# Side-chain replacements in a nanobody against a pathogenicity island protein

Target, a pathogenicity island protein (possibly a single domain of it): MKVAEKPSIDKRAERIGLITGISDEIYFCSISRISTVYLERLNKYEWMAWRETYLPNSDKLKSHRLIARGGIRYVLSEAKKYIKYVTR

Starting nanobody (VHH): QVQLQESGGGLVQAGGSLRLSCAASGSISRIFKNDWDRQAPGKQRELVATIPSVGYINYADSVKGRFTISRDNAKNTVYLQMNSLKPEDTAVYYCNAIILQRDIGFGKYWGQGTQVTVSS

Computed backbone of the complex, before any changes:
């Protein structure tokens, strides 16, 4: 018996503009020269998406903002909305 | 090459305390998530504590209030303070980390484990 076909988390993240860091663990995209969105697995069931903003010409963190925490479907949906909004 | 090394395990009486350390060495740009897992004989490996890059520390229900995870980013070391130990806490404890290496990218790394034995 074969498992029903379902898009991988890698493909789902890629569709919203994220790059795979480690399959099933962490994804990211730069949304400006000084800011990055991350999506990271917390445990078996929970994920977190957040934005980091850096000081100019530095890797030092200026600020961060939680986008969403929860199941993968919810977090991907919220990250998609956020990325779309900030890159319009 | 990145290596994770656990230390601090050993034999302790019930009610006692141990502090586990997990030091990361090698070409490290940044450490993201750190976890402590454990595996007792005849049981599945379970997540004990998670310290993510940003946001909330998380604990298994069985250790909440007794164990504390912390991280010293300057030393690339994560700790697990284990208080009020019970025989049920007897297990091999493993650390793991998501690490970004300069010019290589992200990787997930595991330590070899450290034995914790709690006698009654």
């Amino acid at each position: 018996m074969k498992v029903a076909e379902k898009p991988s988390i890698d493909k789902r993240a890629e569709r919203i503009g994220l790059i795979t860091g480690i399959s099933d663990e962490i994804y990211f995209c730069s949304i400006s020269r000084i800011s990055t969105v991350y999506l990271e697995r917390l445990n078996k069931y929970e994920w977190m998406a957040w934005r980091e903003t850096y000081l100019p010409n530095s890797d030092k963190l200026k600020s961060h903002r939680l986008i969403a925490r929860g199941g993968i479907r919810y977090v991907l949906s919220e990250a998609k909305k956020y990325i779309k909004y900030v890159t319009r | 090459q990145v290596q994770l090394q656990e230390s601090g395990g050993g034999l302790v009486q019930a009610g006692g305390s141990l502090r586990l350390s997990c030091a990361a060495s090698g070409s490290i740009s940044r450490i993201f998530k750190n976890d402590w897992d454990r595996q007792a004989p005849g049981k599945q490996r379970e997540l004990v504590a998670t310290i993510p890059s940003v946001g909330y520390i998380n604990y298994a229900d069985s250790v909440k209030g007794r164990f504390t995870i912390s991280r010293d980013n300057a030393k690339n070391t994560v700790y697990l303070q284990m208080n009020s130990l019970k025989p049920e806490d007897t297990a091999v404890y493993y650390c793991n980390a998501i690490i970004l290496q300069r010019d290589i990218g992200f990787g997930k790394y595991w330590g070899q484990g450290t034995q914790v034995t709690v006698s009654s």

The site lay mainly on β-strands of the target and combined nonpolar and aromatic side chains with several glutamates. Residues are numbered sequentially along each chain, not by an antibody convention. All structures and binding effects described here were computed, and none was measured.

In the starting model, the binder's CDR1 placed Phe32 against target Ile26, Tyr38 and Trp50, while Arg30 and Lys33 formed salt bridges with target Glu52 and Glu25, respectively. In CDR2, Ser53 hydrogen-bonded to target Glu40, Val54 met target Trp50 and His64, and Tyr56 lay along target Arg69. In CDR3, Ile98 and Phe106 covered the area around target Ile22, and Lys108 also paired with target Glu25.

Every replacement was made in the binder. Each design was built on, and compared with, the best sequence so far, called the template.

## Lys33→Phe/Val54→Leu

This pair of replacements was predicted to be strongly deleterious. In the template, Lys33 had paired with target Glu25 and hydrogen-bonded to target Glu40 and Arg41, while Val54 rested against target Trp50 and His64. The new design could not be placed reliably on the target. Putting an uncharged ring beside two glutamates was a plausible cause, but the effects of the two replacements could not be separated.

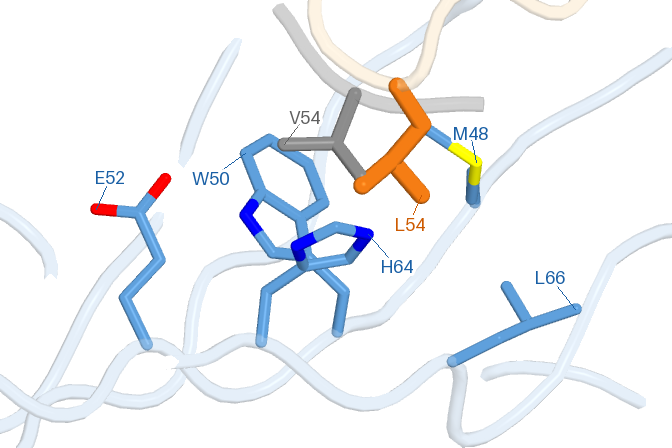
Val54→Leu, overlaid on the earlier pose near target Met48, Trp50 and His64, with the old side chain gray, the new one orange and target residues blue. The close-ups each come from a single predicted structure, whose polar contacts are dashed; a bond that most other predictions lack is treated as absent in the text.

## Arg30→Tyr

Tyrosine at position 30 was expected to reduce affinity sharply. Arg30 had formed a salt bridge with target Glu52, and without it no dependable binding mode emerged. Tyrosine can donate a hydrogen bond but has neither the charge nor the flexible reach of arginine, so the ion pair probably helped anchor CDR1.

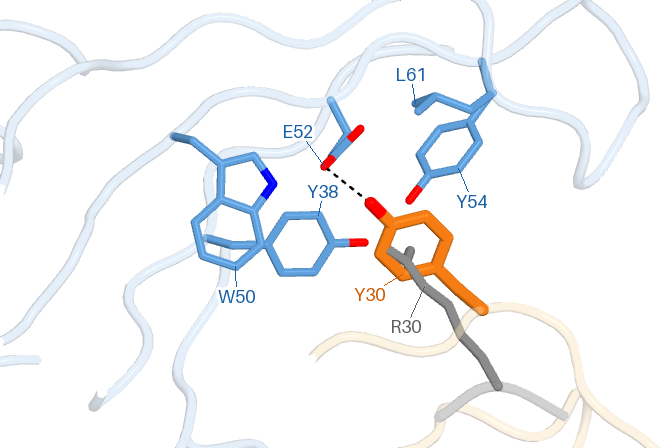
Arg30→Tyr with target Tyr38, Trp50, Glu52 and Tyr54.

## Ser29→Phe

The prediction for Ser29→Phe was neutral. Serine had made no persistent contact, whereas the ring reached Asp59 in a target loop, and binder Phe106 picked up target Tyr38. A phenyl ring is a modest partner for a carboxylate, which may explain why the added contact brought no clear gain. The starting sequence remained the template.

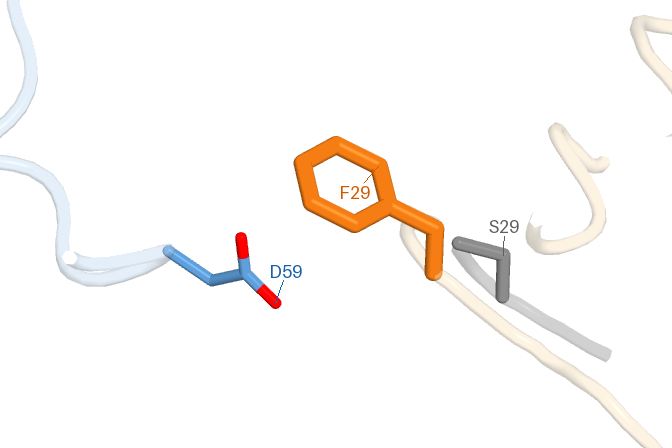
Ser29→Phe beside target Asp59.

## Phe32→Leu

A large loss of affinity was predicted for Phe32→Leu. The phenylalanine had sat among target Ile26, Tyr38 and Trp50, and the leucine design yielded no trustworthy pose. Since leucine is also hydrophobic, this aromatic patch seemed to need the size and flat face of a ring as well.

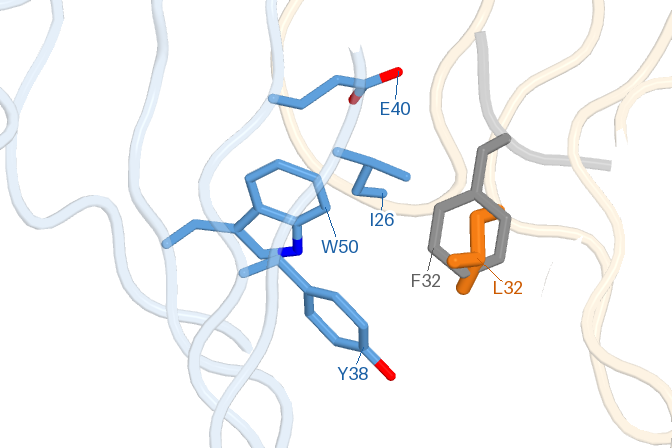
Phe32→Leu among target Ile26, Tyr38, Glu40 and Trp50.

## Phe32→Pro/Gly55→Lys

Together, these replacements were predicted to be highly deleterious. The ring that had contacted target Ile26, Tyr38 and Trp50 was removed again, and the position of the binder became uncertain. Gly55 had made no lasting contact, although a glycine can matter for loop shape. The result agreed with a need for Phe32 but did not isolate either replacement.

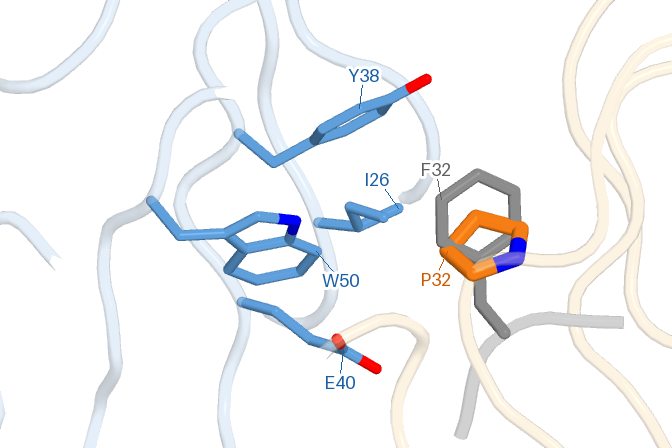
Phe32→Pro with target Ile26, Tyr38, Glu40 and Trp50.

## Ser29→Phe/Pro52→Ser

This combination was expected to enhance affinity, and it became the template. Phe29 again met target Asp59. Ser52, like the proline, only grazed target Glu40 and Leu42, and a faint contact with target Met48 disappeared.

The larger changes were nearby. Binder Ser53 gained a backbone hydrogen bond to target Glu40, and binder Tyr56 gained contact with target Leu42 and a hydrogen bond to target Glu46. Binder Phe32 and Val54 lost target Trp50 and His64, respectively. Because Ser29→Phe alone had been neutral, the gain pointed to Pro52→Ser, by itself or in concert with Phe29. Removing the proline may have let CDR2 settle against the target strand.

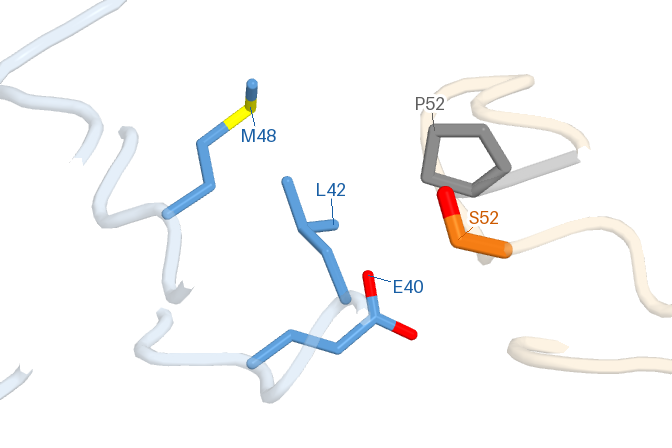
Pro52→Ser near target Glu40, Leu42 and Met48.

## Phe29→Tyr

Adding a hydroxyl to this ring left predicted affinity essentially unchanged. Tyr29 lay against target Asp59 as Phe29 had. Binder Phe32 recovered target Trp50 and binder Lys33 formed hydrogen bonds to target Glu40 and Arg41, but binder Asn58 lost one to the backbone of target Leu42. The hydroxyl apparently found no useful partner, and Phe29 was kept.

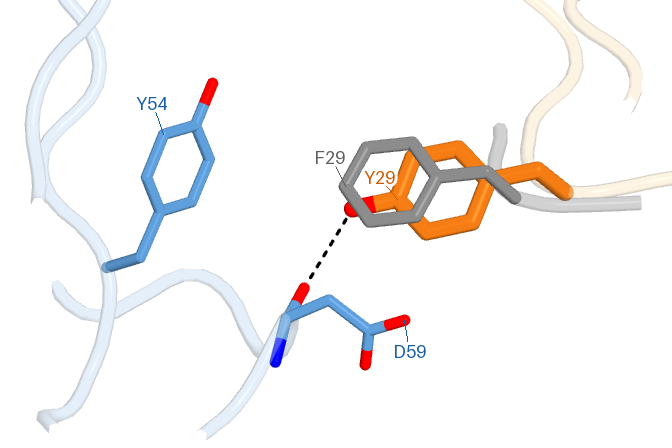
Phe29→Tyr next to target Tyr54 and Asp59.

## Ile98→Leu

The isomeric replacement Ile98→Leu was predicted to be deleterious. Leucine kept the contacts with target Ile22 and Glu25 and added target Ile26. Binder Phe32 and Lys33 also gained contacts, but Ser53 lost its hydrogen bonds to target Glu40 and Tyr56 left target Leu42. The different branching may have shifted the binder at the expense of CDR2.

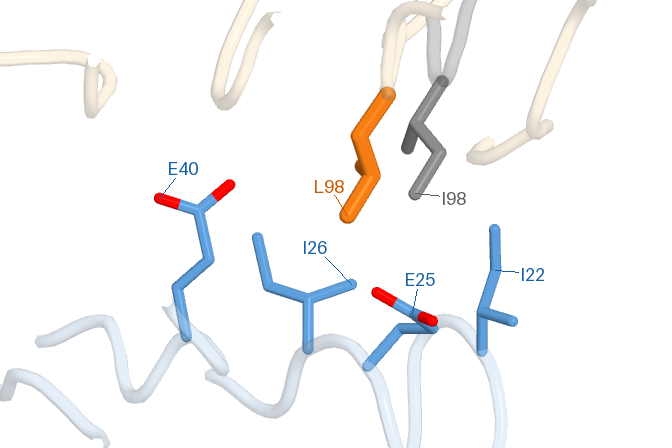
Ile98→Leu with target Ile22, Glu25, Ile26 and Glu40.

## Val54→Tyr

Val54→Tyr was predicted to be neutral and was not carried forward. Valine had contacted target Met48 and Trp50. Tyrosine extended to target His64, Arg65 and Leu66 as well, and hydrogen-bonded to the Leu66 backbone. Elsewhere, binder Phe32 and Lys33 gained contacts, while Asn58 lost its bond to target Leu42. There was evidently room for a larger residue, though the contacts did not explain why it brought no benefit.

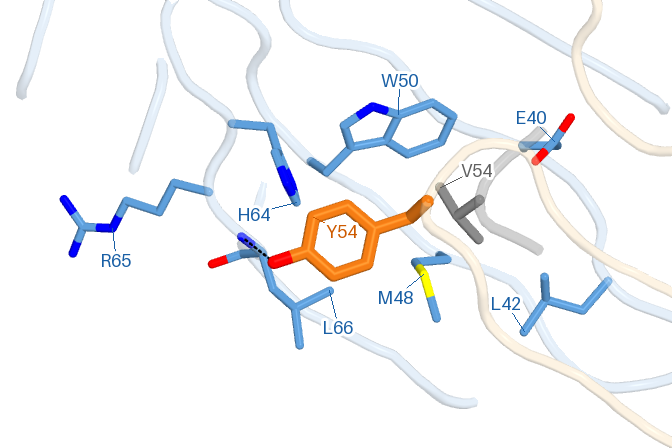
Val54→Tyr with target Met48, Trp50, His64, Arg65 and Leu66.

## Leu100→Lys

No appreciable change in affinity was expected from Leu100→Lys. Both side chains merely brushed target Tyr38, and the other contacts stayed the same. Tolerance of a swap from nonpolar to charged suggested a peripheral position. The template retained leucine.

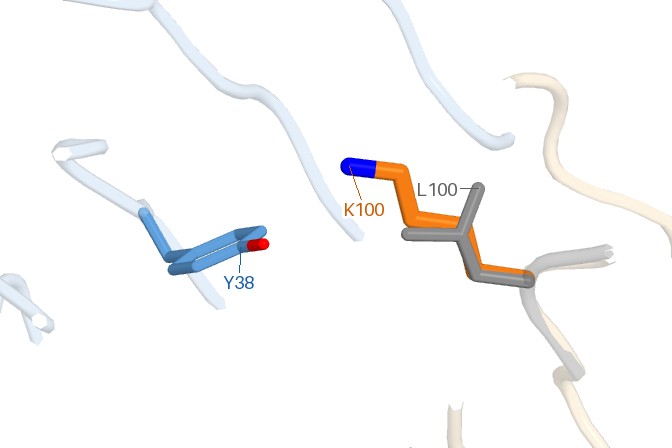
Leu100→Lys near target Tyr38.

## Val54→Met/Gln101→Ser

These two replacements were predicted to be beneficial, and both entered the template. Met54 kept target Met48 and Trp50 and added target His64, while neither residue at position 101 made a stable contact. Binder Phe32 regained target Trp50, although Tyr56 and Asn58 lost hydrogen bonds to target Glu46 and Leu42. Flexible methionine may have conformed well to this largely nonpolar surface, but an indirect contribution from Ser101 could not be excluded.

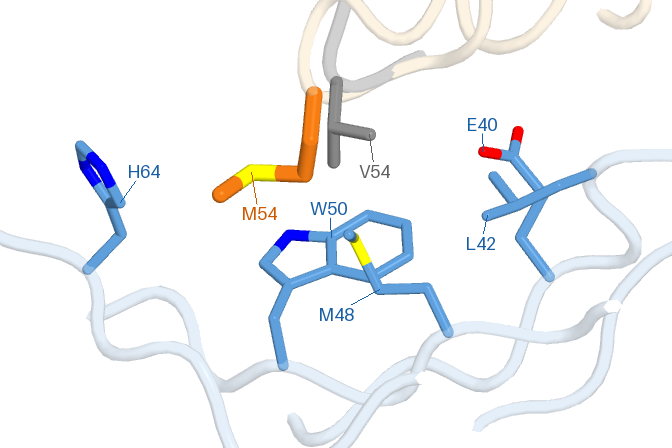
Val54→Met with target Met48, Trp50 and His64.

## Lys33→Gly

Removing this side chain was expected to reduce affinity severely. Lys33 had formed a salt bridge with target Glu25, whereas glycine made only marginal contact with target Glu40. The replacement took away a positive charge and a long aliphatic chain, and probably loosened the backbone next to binder Phe32. Any of these could have contributed.

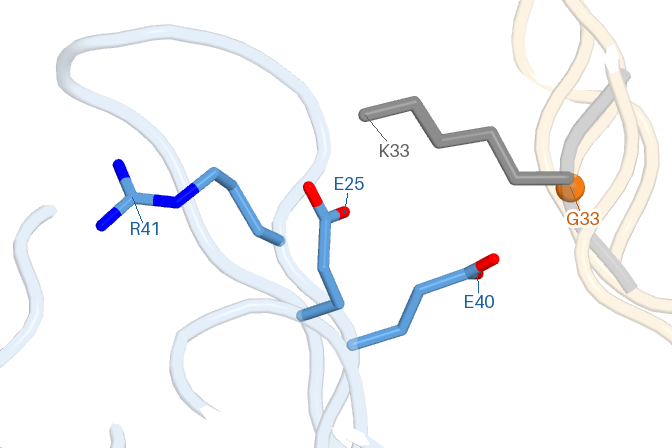
Lys33→Gly with target Glu25, Glu40 and Arg41.

## Ser53→Gly

Glycine at position 53 was expected to enhance affinity and was adopted. It gave up the serine's side-chain hydrogen bond to target Glu40 and its contact with target Trp50, but kept the backbone bond to Glu40. Binder Lys33 regained hydrogen bonds to target Glu40 and Arg41, and binder Met54 reached target Leu66. A closer fit of the neighbouring residues seemed to be worth more than the hydroxyl.

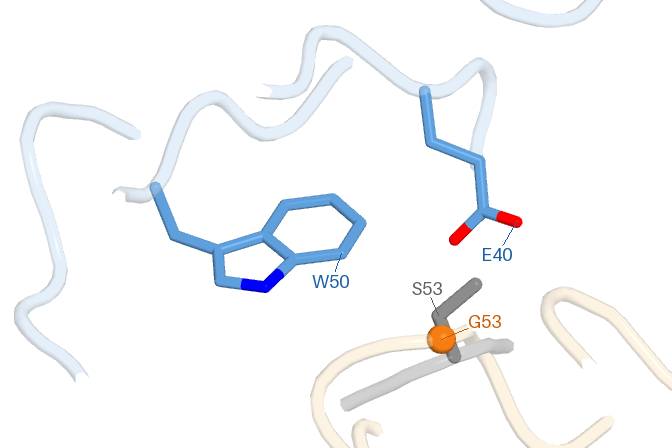
Ser53→Gly beside target Glu40 and Trp50.

## Phe106→Leu

Predicted affinity fell with Phe106→Leu. Leucine still covered target Gly21, Ile22, Ile26 and Phe28 but did not reach target Tyr38, and a new contact between binder Ile98 and target Ile26 did not compensate. The smaller side chain probably filled this broad hydrophobic patch less completely.

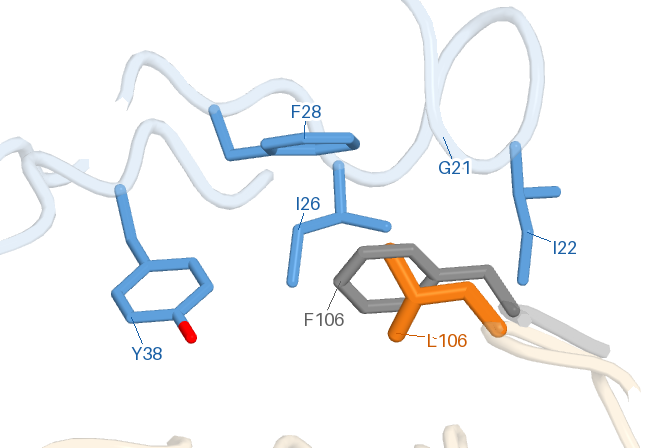
Phe106→Leu against target Gly21, Ile22, Ile26, Phe28 and Tyr38.

## Gly107→Ile

This replacement came out neutral in the prediction, so glycine stayed. Isoleucine, like glycine, only skimmed target Ile22, and nothing else changed at the interface. The added bulk presumably pointed away from the patch occupied by binder Phe106.

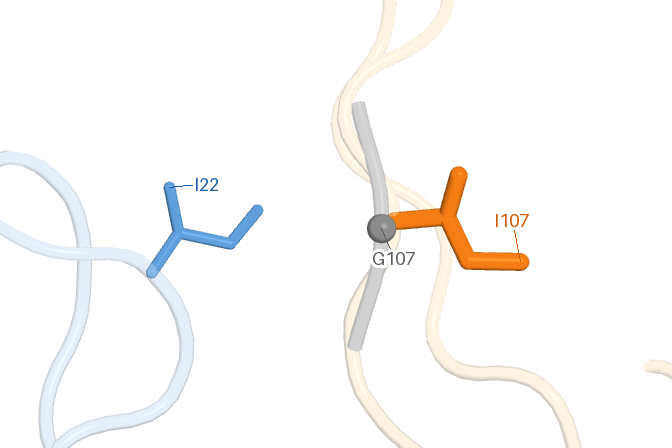
Gly107→Ile near target Ile22.

## Ile98→Tyr

Tyrosine here was predicted to be strongly deleterious. Like leucine, it added target Ile26 to the existing contacts with target Ile22 and Glu25. However, binder Lys108 lost its salt bridge to Glu25, and binder Lys33 lost its hydrogen bond to target Arg41. Both replacements at position 98 thus touched more of the target while disrupting polar bonds elsewhere, suggesting a space that suited the compact, β-branched isoleucine.

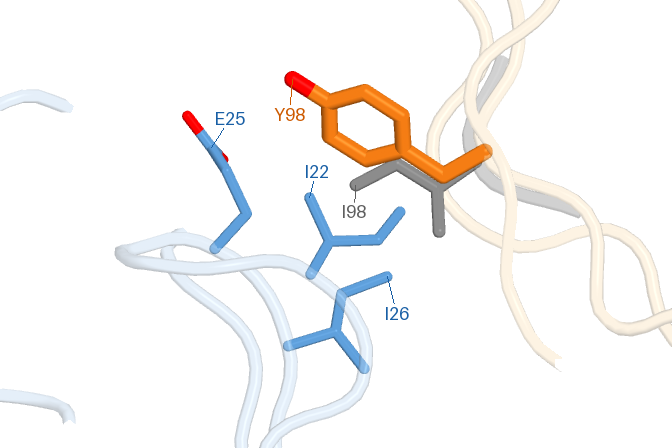
Ile98→Tyr with target Ile22, Glu25 and Ile26.

## Asn34→Thr

The prediction for Asn34→Thr was beneficial, and the design became the template. Neither residue contacted the target consistently. The adjacent binder Lys33 exchanged its hydrogen bond to the backbone of target Arg41 for one to that of target Leu42, and lost its salt bridge with target Glu25.

These contacts did not readily explain the gain. Threonine favors β-strands and may have steadied the base of CDR1. The result also suggested that the predicted cost of Lys33→Gly had involved more than the salt bridge.

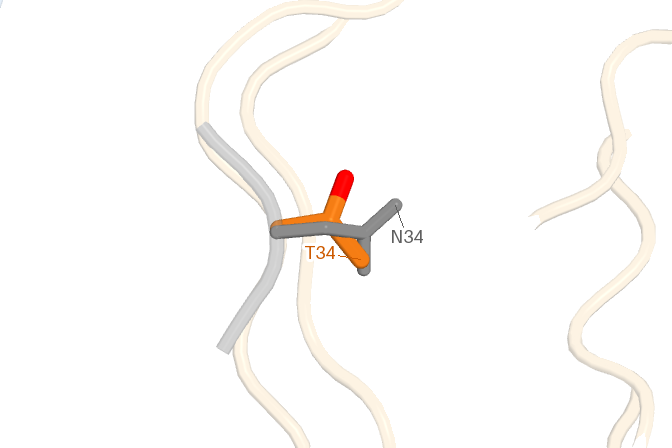
Asn34→Thr, with no target residue close enough to be drawn.

## Phe106→Arg

Arginine at position 106 was expected to reduce affinity greatly. The ring's contacts with target Gly21, Ile22, Ile26, Phe28 and Tyr38 gave way to glancing ones with target Thr20, Gly21 and Ile22. Binder Phe32 gained target Glu40, but Phe29 lost target Tyr54 and Asp59, and Lys108 lost its salt bridge to target Glu25. A charged group probably could not settle on the nonpolar patch that leucine had partly covered.

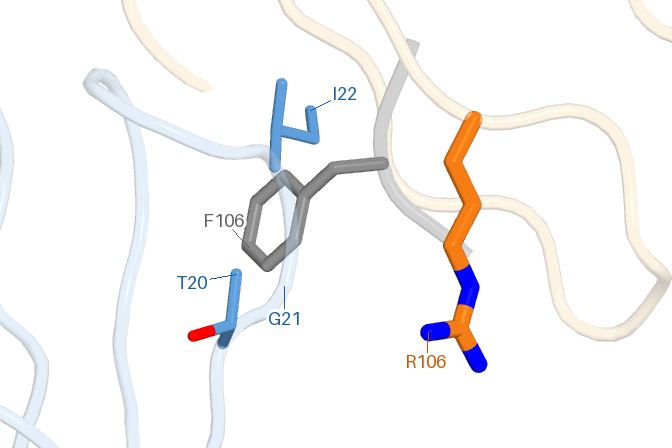
Phe106→Arg near target Thr20, Gly21 and Ile22, with the old binder overlaid on the new pose.

## The resulting nanobody

The best design carried Ser29→Phe/Asn34→Thr/Pro52→Ser/Ser53→Gly/Val54→Met/Gln101→Ser. It was expected to bind much more strongly than the starting nanobody, and its interface was modelled with confidence. That model also showed binder Arg102 paired with target Asp59 and binder Tyr56 hydrogen-bonded to target Arg69, though neither binder position had been varied.

Final sequence: QVQLQESGGGLVQAGGSLRLSCAASGSIFRIFKTDWDRQAPGKQRELVATISGMGYINYADSVKGRFTISRDNAKNTVYLQMNSLKPEDTAVYYCNAIILSRDIGFGKYWGQGTQVTVSS

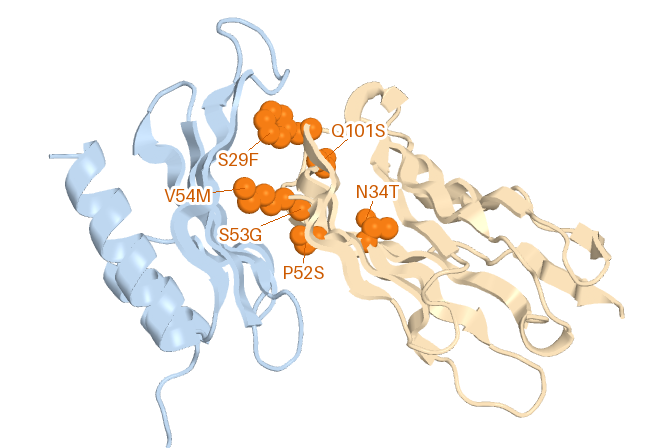
The whole final complex, with the target pale blue, the binder pale orange and side chains that differ from the start as orange spheres.

## What this target wants from a binder

The predictions favored two aromatic anchors on the binder: Phe32 against target Ile26, Tyr38 and Trp50, and Phe106 across target Gly21, Ile22, Ile26, Phe28 and Tyr38. They also favored isoleucine at position 98 and arginine at position 30, opposite target Glu52. Lysine was preferred at position 33, where it ended up lying along target Glu40 and bonding to the backbone of target Leu42. Binder Lys108 paired with target Glu25, and both designs that broke this pair fared poorly, although it was never tested directly.

In CDR2, the favored arrangement was Ser52 followed by Gly53, whose backbone bonded to target Glu40, and then Met54 over target Met48, Trp50, His64 and Leu66. Ser52 and Met54 were each tested only alongside another replacement. Threonine was preferred at position 34 without touching the target, while positions 29, 100 and 107 tolerated the single replacements tried.

The predictions argued against shrinking either aromatic anchor, placing a charge at position 106, reshaping Ile98, or removing Arg30 or Lys33. Extra contacts alone were a poor guide, and the modelled gains more often accompanied a better fit of neighbouring residues along the target strand around Glu40.